Editing a nanobody against a TfoX N-terminal domain

The target, a TfoX N-terminal domain-containing protein from Candidatus Staskawiczbacteria (possibly just one domain of it): MVKDNSFYKYIIYDVLHNIQGITSKSMFGGWGIYKNGKIFAIIIENELYFKESSGNKKYFEHISSHKFSYDRKGKTIEMAYWLVPEELLENRQEIRELLEISIK

The starting binder, a 122-residue nanobody: QVQLVESGGGSVQAGGSLRLSCAASGSTSNIIVMGWYRQAPGKQRELVAAIRSRGKTRYADFVKGRFTISRDNAKNTVYLQMNSLKPEDTAVYYCKAARYEGNRLLIVLEYWGQGTQVTVSS

Structure prediction before any mutation:
Amino acid sequence: MVKDNSFYKYIIYDVLHNIQGITSKSMFGGWGIYKNGKIFAIIIENELYFKESSGNKKYFEHISSHKFSYDRKGKTIEMAYWLVPEELLENRQEIRELLEISIK
Amino acid sequence: QVQLVESGGGSVQAGGSLRLSCAASGSTSNIIVMGWYRQAPGKQRELVAAIRSRGKTRYADFVKGRFTISRDNAKNTVYLQMNSLKPEDTAVYYCKAARYEGNRLLIVLEYWGQGTQVTVSS
């Protein structure tokens, strides 16, 4: 049996429902999410992260979000992907507006 | 509007401890995050720690486990327990709160306290 991907399914088939050009690829540790072939988000450990852009950086800073990070050889490595807050996942209008701001 | 009042600053010797408090009042129901920033003379204000309304915490790298942020939901108050203080921690510490504007989750309002001085002598 494939392991439970219920958060991934929620993001793809509910949160991003009917958005044109959405594809995804399984990755080590999670999923990459693409709009028209360009990655804009990742899912890791049941959390959604949006790739940093000039349009979304200030928003994520204001809400004191954080970038995905991991440890390698004693150092913390940050990836330029910001945590999308849980309340936004439940508000399709707002998250779709953030997506549009993020990919411009 | 949200008003933030910091307290608990003061002077201590290196290695000592202080506990900062920040009480929020006013329109507090939509606060999504509260946190602490600091600013030393001639430097830019920098994040120290933040705690989201659901309890997830974030710390700046320089904290290195020395500080702990916590929240008392009943009092709309956040605390910063600062242990193993160093002279380089000397700064004015500011409380910040952010909330959504009504139902617009992409419009965020920020509020800042007046700051409380922390001085760590060697």

On the target, the site includes a helical stretch with Tyr59, His62 and Ile63, the following loop through Ser64 and His66, and a region where Leu88 and Leu98 sit among the acidic Glu86, Glu87, Glu90, Glu94 and Glu97. Numbering is sequential along each chain, not by an antibody scheme. The structures and every effect on binding here come from computation, not experiment. Each round edits the best design so far, called the parent.

Round 1 is Y59V, in CDR2, where the binder's Tyr59 has no stable contact with the target. With this edit, the binder's predicted hold tightens. Val59 makes no contact either, but binder Tyr37 and Lys96 gain hydrogen bonds to target Ser64, and binder Arg54 settles against Glu87. The effect is presumably indirect, perhaps a shift in how the nanobody sits. Y59V is carried forward.

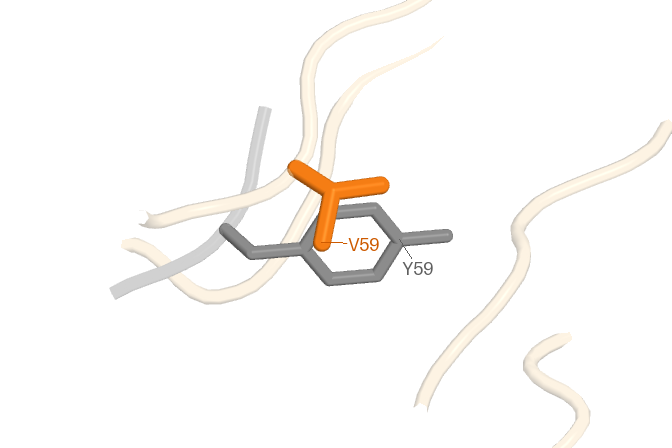
Y59V, with no target residue near enough to draw; close-ups show old side chains in gray, new ones in orange and target residues in blue. Dashes in these pictures mark polar contacts in a single prediction; the text follows the consensus of the predictions, so the two can differ.

Round 2 pairs R52T and R58N in CDR2. Arg52 hydrogen-bonds to the backbone of target Ile63 and forms a salt bridge with Glu87, while Arg58 rests on His66. Predicted affinity is similar to the parent's, so the parent stays. Thr52 loses touch with the target, but Asn58 keeps His66 and bonds to the backbone of Ser64 and Ser65, and binder Arg54 picks up a salt bridge with Glu87. Gains and losses may simply cancel.

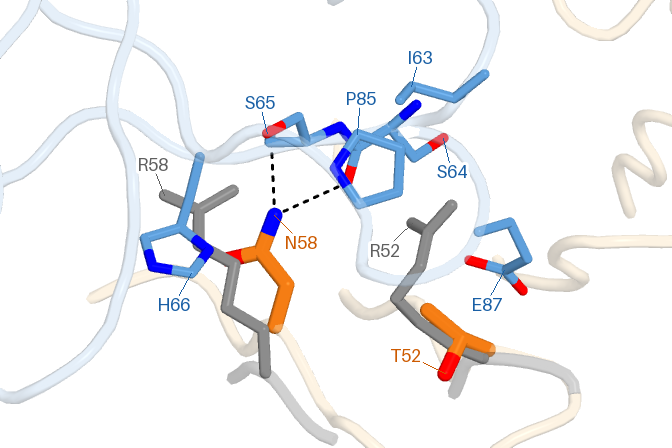
R52T and R58N with target Ile63, Ser64, Ser65, His66 and Glu87.

Round 3 combines K96W and R104Y in CDR3. Lys96 hydrogen-bonds to target Ser64 and the backbone of Glu61 and His62, and Arg104 forms salt bridges with Glu94 and Glu97. In the modelling, the pair appears to compromise binding severely, and no reliable complex emerges. Both edits trade a flexible cation for a neutral ring, which probably suits these oxygen-rich spots poorly, but their effects can't be separated.

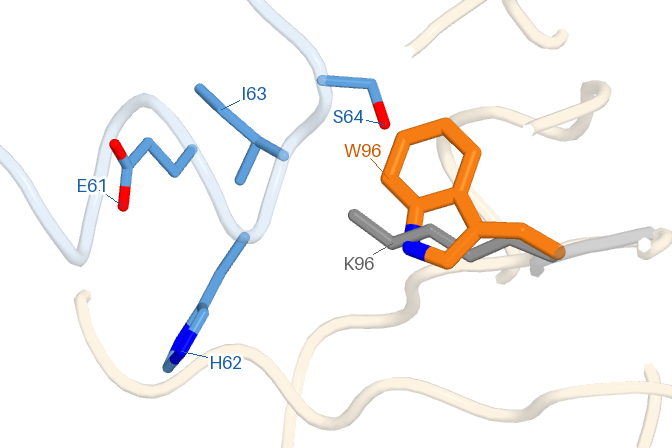
K96W, laid onto the parent's pose, with target Glu61, His62, Ile63 and Ser64.

For round 4, let's talk about R54A. This CDR2 arginine forms salt bridges with target Glu86 and Glu90 and lies against Glu87. The edit is predicted to hurt binding badly. Ala54 reaches none of them, and since this is a lone edit, it is good evidence that the acidic cluster favors a long, positive side chain.

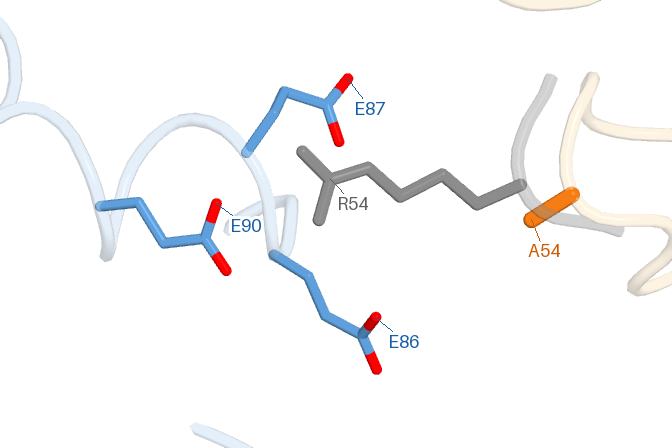
R54A with target Glu86, Glu87 and Glu90.

Round 5 tries R54K on the same arginine, with its links to Glu86, Glu87 and Glu90. The modelled hold loosens, though less than with alanine. Lys54 keeps the Glu86 salt bridge but loses the rest. Charge apparently does part of the job, while arginine's broad guanidinium group can span neighboring carboxylates better than lysine's amine.

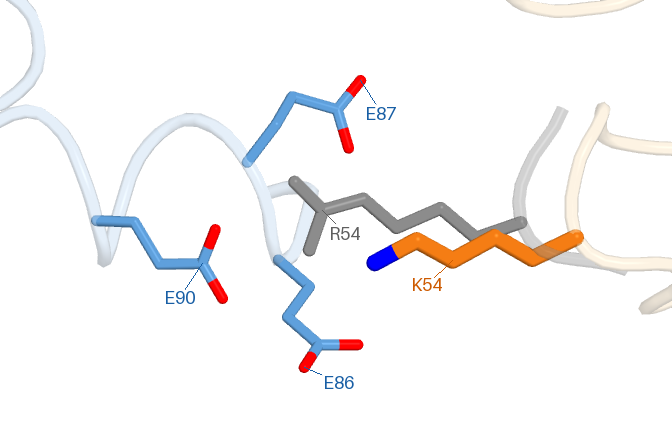
R54K with target Glu86, Glu87 and Glu90.

Round 6 makes Y100F and R104Y in CDR3. Tyr100 leans on target Glu87 and hydrogen-bonds to it, and Arg104 pairs with Glu94 and Glu97. The variant's computed affinity is far lower than the parent's, with no dependable pose. R104Y also appeared in round 3, which casts suspicion on the lost charge, though removing Tyr100's hydroxyl could contribute.

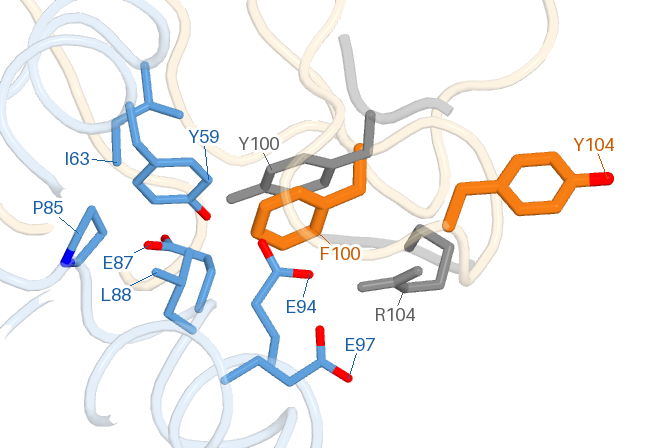
Y100F and R104Y with target residues including Glu87, Glu94 and Glu97.

Round 7 enlarges neighboring CDR3 leucines with L105F and L106F. Leu105 sits against target Glu87, Leu88, Asn91 and Glu94, and Leu106 against Tyr59, Glu97 and Leu98. The backbone of each bonds to Glu94, and that of Leu105 also to Tyr59. Predicted binding suffers greatly, and the model can't place the binder with confidence. Two rigid rings side by side may overcrowd this patch, which says little about either alone.

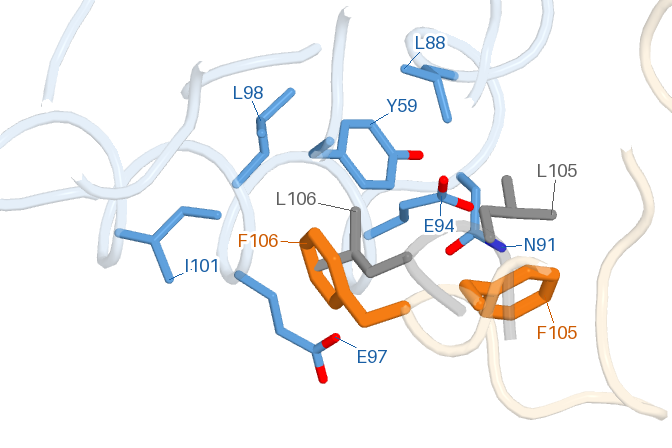
L105F and L106F with target Tyr59, Leu88, Asn91, Glu94, Glu97, Leu98 and Ile101.

In round 8, let's look at V33T with R52T. Val33, in CDR1, touches target Ile63 and Ser64, while Arg52 bonds to the Ile63 backbone and to Glu87. The pair is predicted to help binding. Thr33 still lies against Ile63 and now hydrogen-bonds to its backbone, while Thr52 has no lasting contact. Binder Ser53 gains a hydrogen bond to Glu87 as Tyr100 and Arg54 come off it. Threonine is valine's shape with a hydroxyl, so it plausibly takes over Arg52's backbone bond without added bulk, although neither edit is tested alone. Both join Y59V in the new parent.

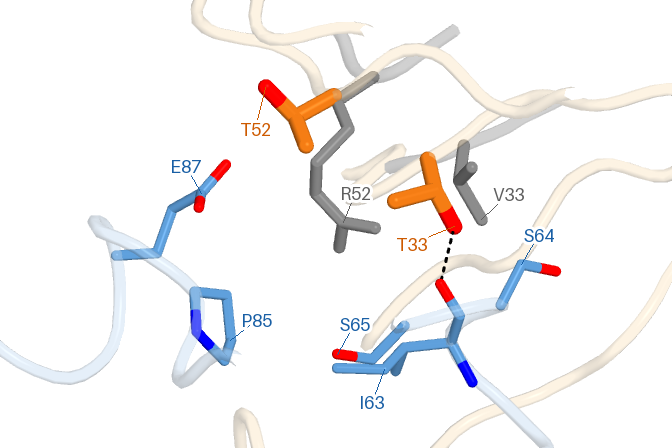
V33T and R52T with target Ile63, Ser64, Ser65, Pro85 and Glu87.

Round 9 is T33I with R58N. Thr33 has its backbone bond and side-chain contact with target Ile63, and in this parent Arg58 both touches and hydrogen-bonds to His66. With these edits, the predicted hold loosens sharply. Ile33 contacts Ile63 and Ser64, and Asn58 stays on His66, but neither keeps its hydrogen bond. R58N was in round 2's neutral pair, so the missing hydroxyl at 33 is the likelier cause.

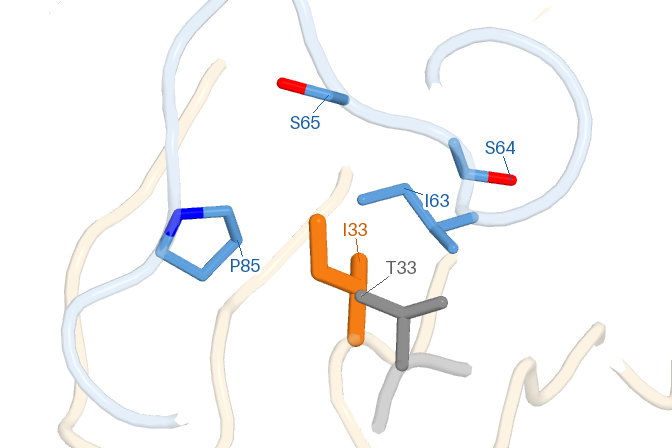
T33I with target Ile63, Ser64, Ser65 and Pro85.

Round 10 combines I32W and L105A. Ile32, in CDR1, rests on target Ile63, and Leu105 lies among Glu87, Leu88, Asn91 and Glu94. Modelled affinity falls far below the parent's. Trp32 keeps Ile63 and adds Pro85, while Ala105 makes backbone bonds to target Tyr59 and Glu94 but nestles only against Leu88. An underfilled space at 105 is a reasonable explanation, though the bulky tryptophan may share the blame.

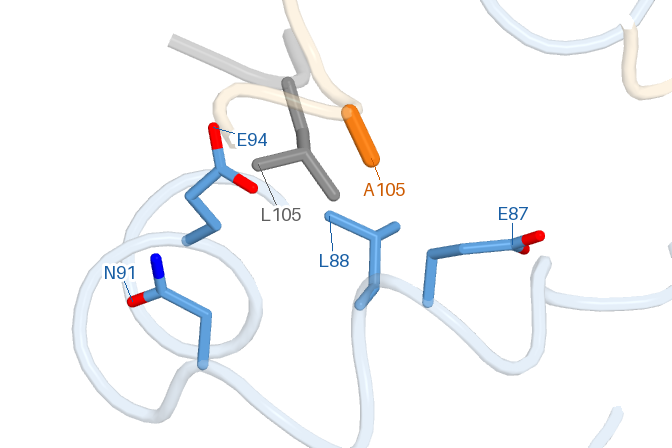
L105A with target Glu87, Leu88, Asn91 and Glu94.

Round 11 removes charges from CDR3 with R104Q and E110Q. Arg104 pairs with target Glu94 and Glu97, and Glu110 touches and hydrogen-bonds to His62. The computation suggests a heavy cost to binding. Gln104 only grazes Glu94, Gln110 stays on His62 without the hydrogen bond, and binder Leu105 and Leu106 lose their backbone bonds to Glu94. Arg104 may help anchor this whole stretch of loop, but E110Q clouds the attribution.

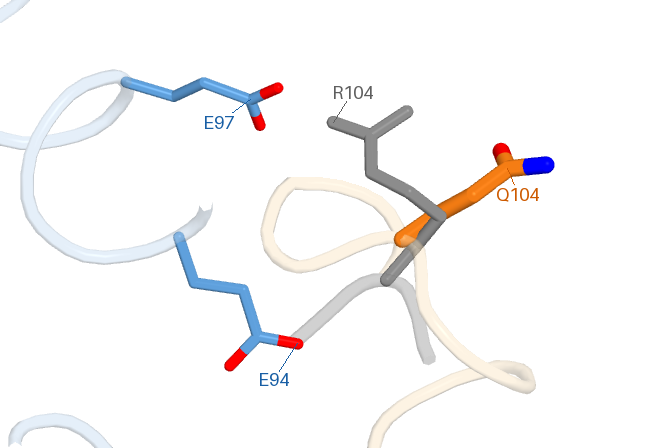
R104Q with target Glu94 and Glu97.

Round 12 brings us to T33Y with L105K. Thr33 holds target Ile63, and Leu105 sits against Leu88, Asn91, Glu87 and Glu94. The pair is predicted to hurt binding greatly, leaving no trustworthy pose. Lysine might seem a match for the glutamates, but it could bury a charge beside Leu88, and tyrosine may be too long to bond where threonine does.

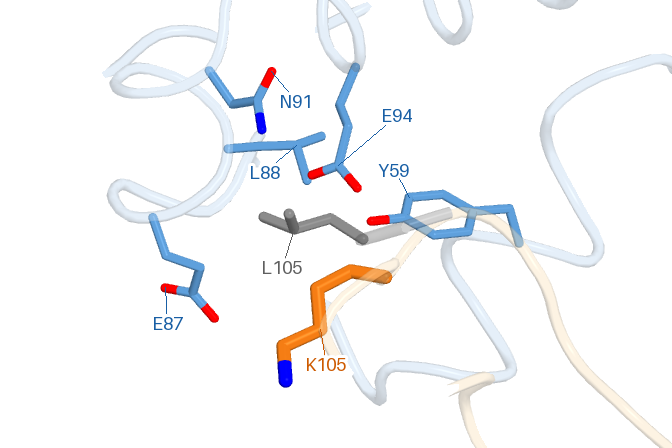
L105K with target Tyr59, Glu87, Leu88, Asn91 and Glu94.

Round 13 makes A50L in CDR2 and L106S in CDR3. Ala50 just brushes target Ser64, whereas Leu106 contacts Tyr59, Leu88, Glu94, Glu97 and Leu98. The expected hold is far looser, and the complex can't be modelled reliably. Serine would give up much of that hydrophobic contact, and leucine at 50 could crowd Ser64. Either might be enough.

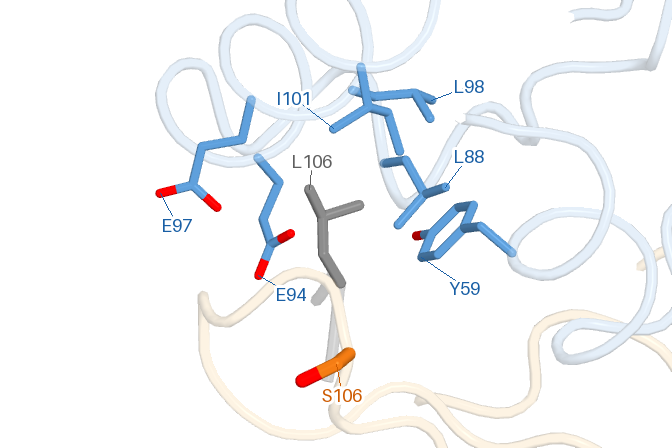
L106S with target Tyr59, Leu88, Glu94, Glu97, Leu98 and Ile101.

Round 14 is I31V in CDR1 with S53R in CDR2. Ile31 has only a glancing contact with target Glu87, to which Ser53 hydrogen-bonds. Predicted affinity is much lower than the parent's. Val31 loses contact, and Arg53 scarcely meets Glu87, forming no salt bridge. A positive charge near an acid probably helps only if the geometry fits, though the shortened side chain at 31 may matter too.

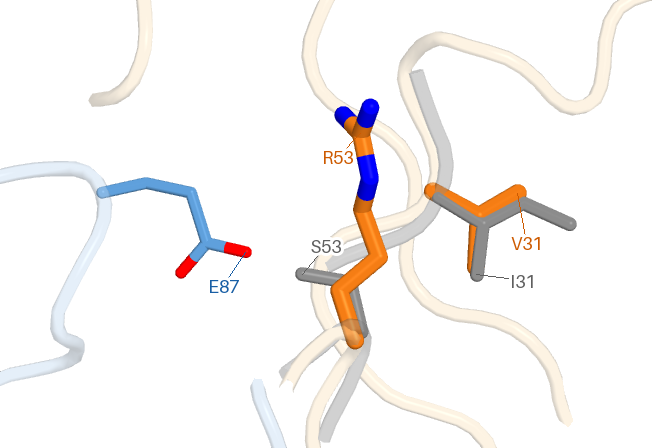
I31V and S53R with target Glu87.

Round 15 pairs T33V and R104H. Thr33 bonds to the target's Ile63 backbone, and Arg104 to Glu94 and Glu97. Modelled binding appears severely compromised, with no convincing pose. Valine lacks the hydroxyl, and Arg52 is no longer there to supply that bond. Histidine is shorter than arginine and mostly uncharged at neutral pH, so both edits could remove a polar anchor.

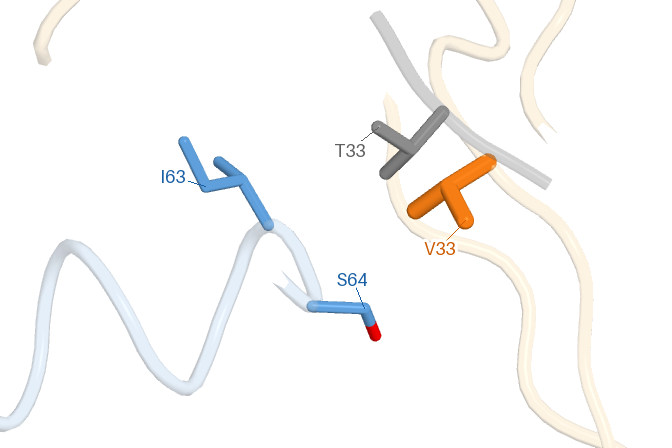
T33V with target Ile63 and Ser64.

For round 16, consider T33Y with K56R. Thr33 is bonded to target Ile63, and Lys56, in CDR2, forms a salt bridge with Glu47. The edits are predicted to hurt binding badly. Tyr33 touches Ile63 and Ser64 without the backbone bond, and Arg56 leaves Glu47 for His66. Binder Arg54 swaps its Glu90 salt bridge for Glu87, Tyr100 returns to Glu87, and Tyr37 and Ser53 lose their hydrogen bonds. The interface seems to rearrange, perhaps around the large ring, and these new contacts don't make up for it.

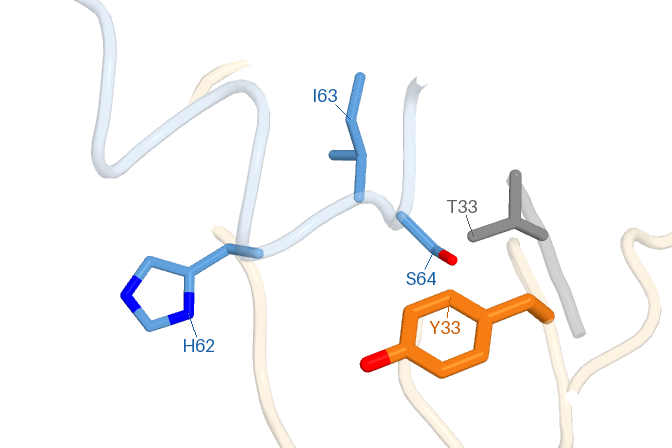
T33Y with target His62, Ile63 and Ser64.

Round 17 tests R58N alone, replacing the arginine that touches and hydrogen-bonds to target His66. The predicted hold is essentially unchanged, and the parent stays. Asn58 keeps the contact without the bond, while binder Arg54 and Lys56 gain contacts with Glu87 and Leu83. The charge at 58 looks dispensable, which points to T33I as the main cause of round 9's drop.

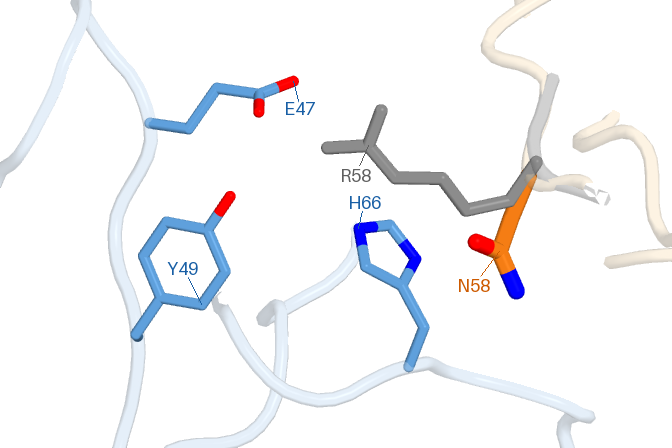
R58N with target Glu47, Tyr49 and His66.

Round 18 combines R58W and L105F. Arg58 lies bonded against target His66, and Leu105 contacts Glu87, Leu88, Asn91 and Glu94. The variant's predicted affinity is higher than the parent's. Trp58 rests on His66, and Phe105 gives up Glu87 but reaches target Tyr59 and Ile95, with backbone bonds to Tyr59 and Glu94. Binder Leu47 meets Ser64, and Ser53 and Arg54 gain backbone bonds to Glu87, although Lys56 loses its Glu47 salt bridge and Leu106 slips off Leu88. The rings probably fill their sites better, but the credit is shared. Round 7's trouble may therefore have come from L106F or the adjacent rings, though the parent differed. Both edits are kept.

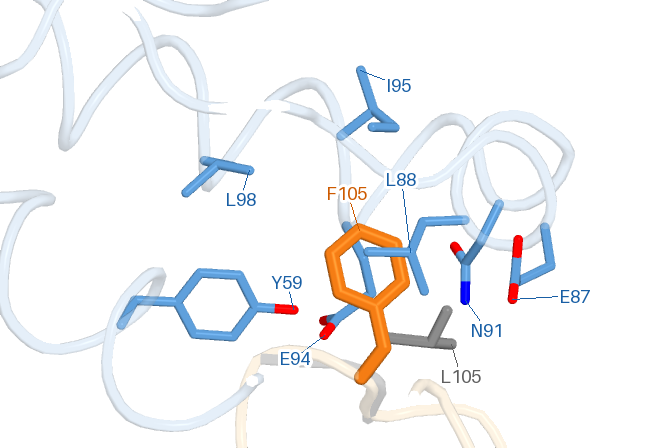
L105F with target Tyr59, Glu87, Leu88, Asn91, Glu94, Ile95 and Leu98.

That variant is the best overall, carrying V33T, R52T, R58W, Y59V and L105F. It is predicted to bind far better than the start, with a confidently modelled interface.

Its sequence: QVQLVESGGGSVQAGGSLRLSCAASGSTSNIITMGWYRQAPGKQRELVAAITSRGKTWVADFVKGRFTISRDNAKNTVYLQMNSLKPEDTAVYYCKAARYEGNRFLIVLEYWGQGTQVTVSS

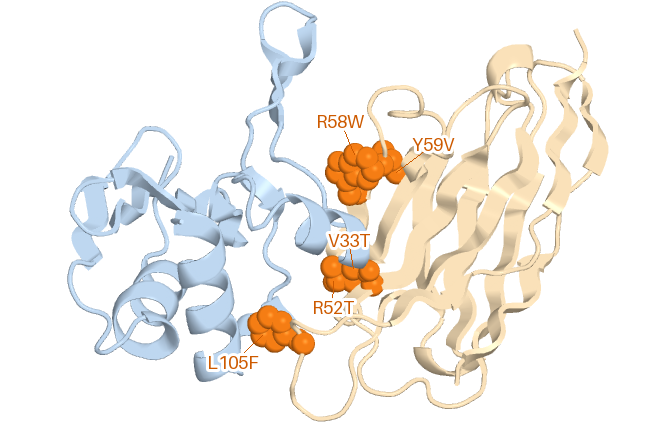
The final complex, with the target pale blue, the binder pale orange and side chains that differ from the start as orange spheres.

So what does this target want? The predictions favor a hydrophobic center flanked by well-placed positive charges. Binder Phe105 and Leu106 cover the patch around target Tyr59, Leu88, Ile95 and Leu98, with Val108 against Tyr59, His62 and Ile63. Arginine is favored at 54 for Glu86 and Glu90, where single edits give the clearest evidence, and at 104 for Glu94 and Glu97, where all the evidence comes from paired edits.

The predictions also favor a small hydrogen-bond donor at 33 for the Ile63 backbone, alongside Thr52, and keeping Ser53 for Glu87, Lys96 for the backbone near His62 and Glu110 for His62 itself. Position 58 is more tolerant, with tryptophan against His66 in the best design. They argue against neutralizing 54 or 104, putting small or charged residues in the hydrophobic center, placing rings at both 105 and 106, adding bulk at 33, or adding an arginine just because a glutamate is nearby.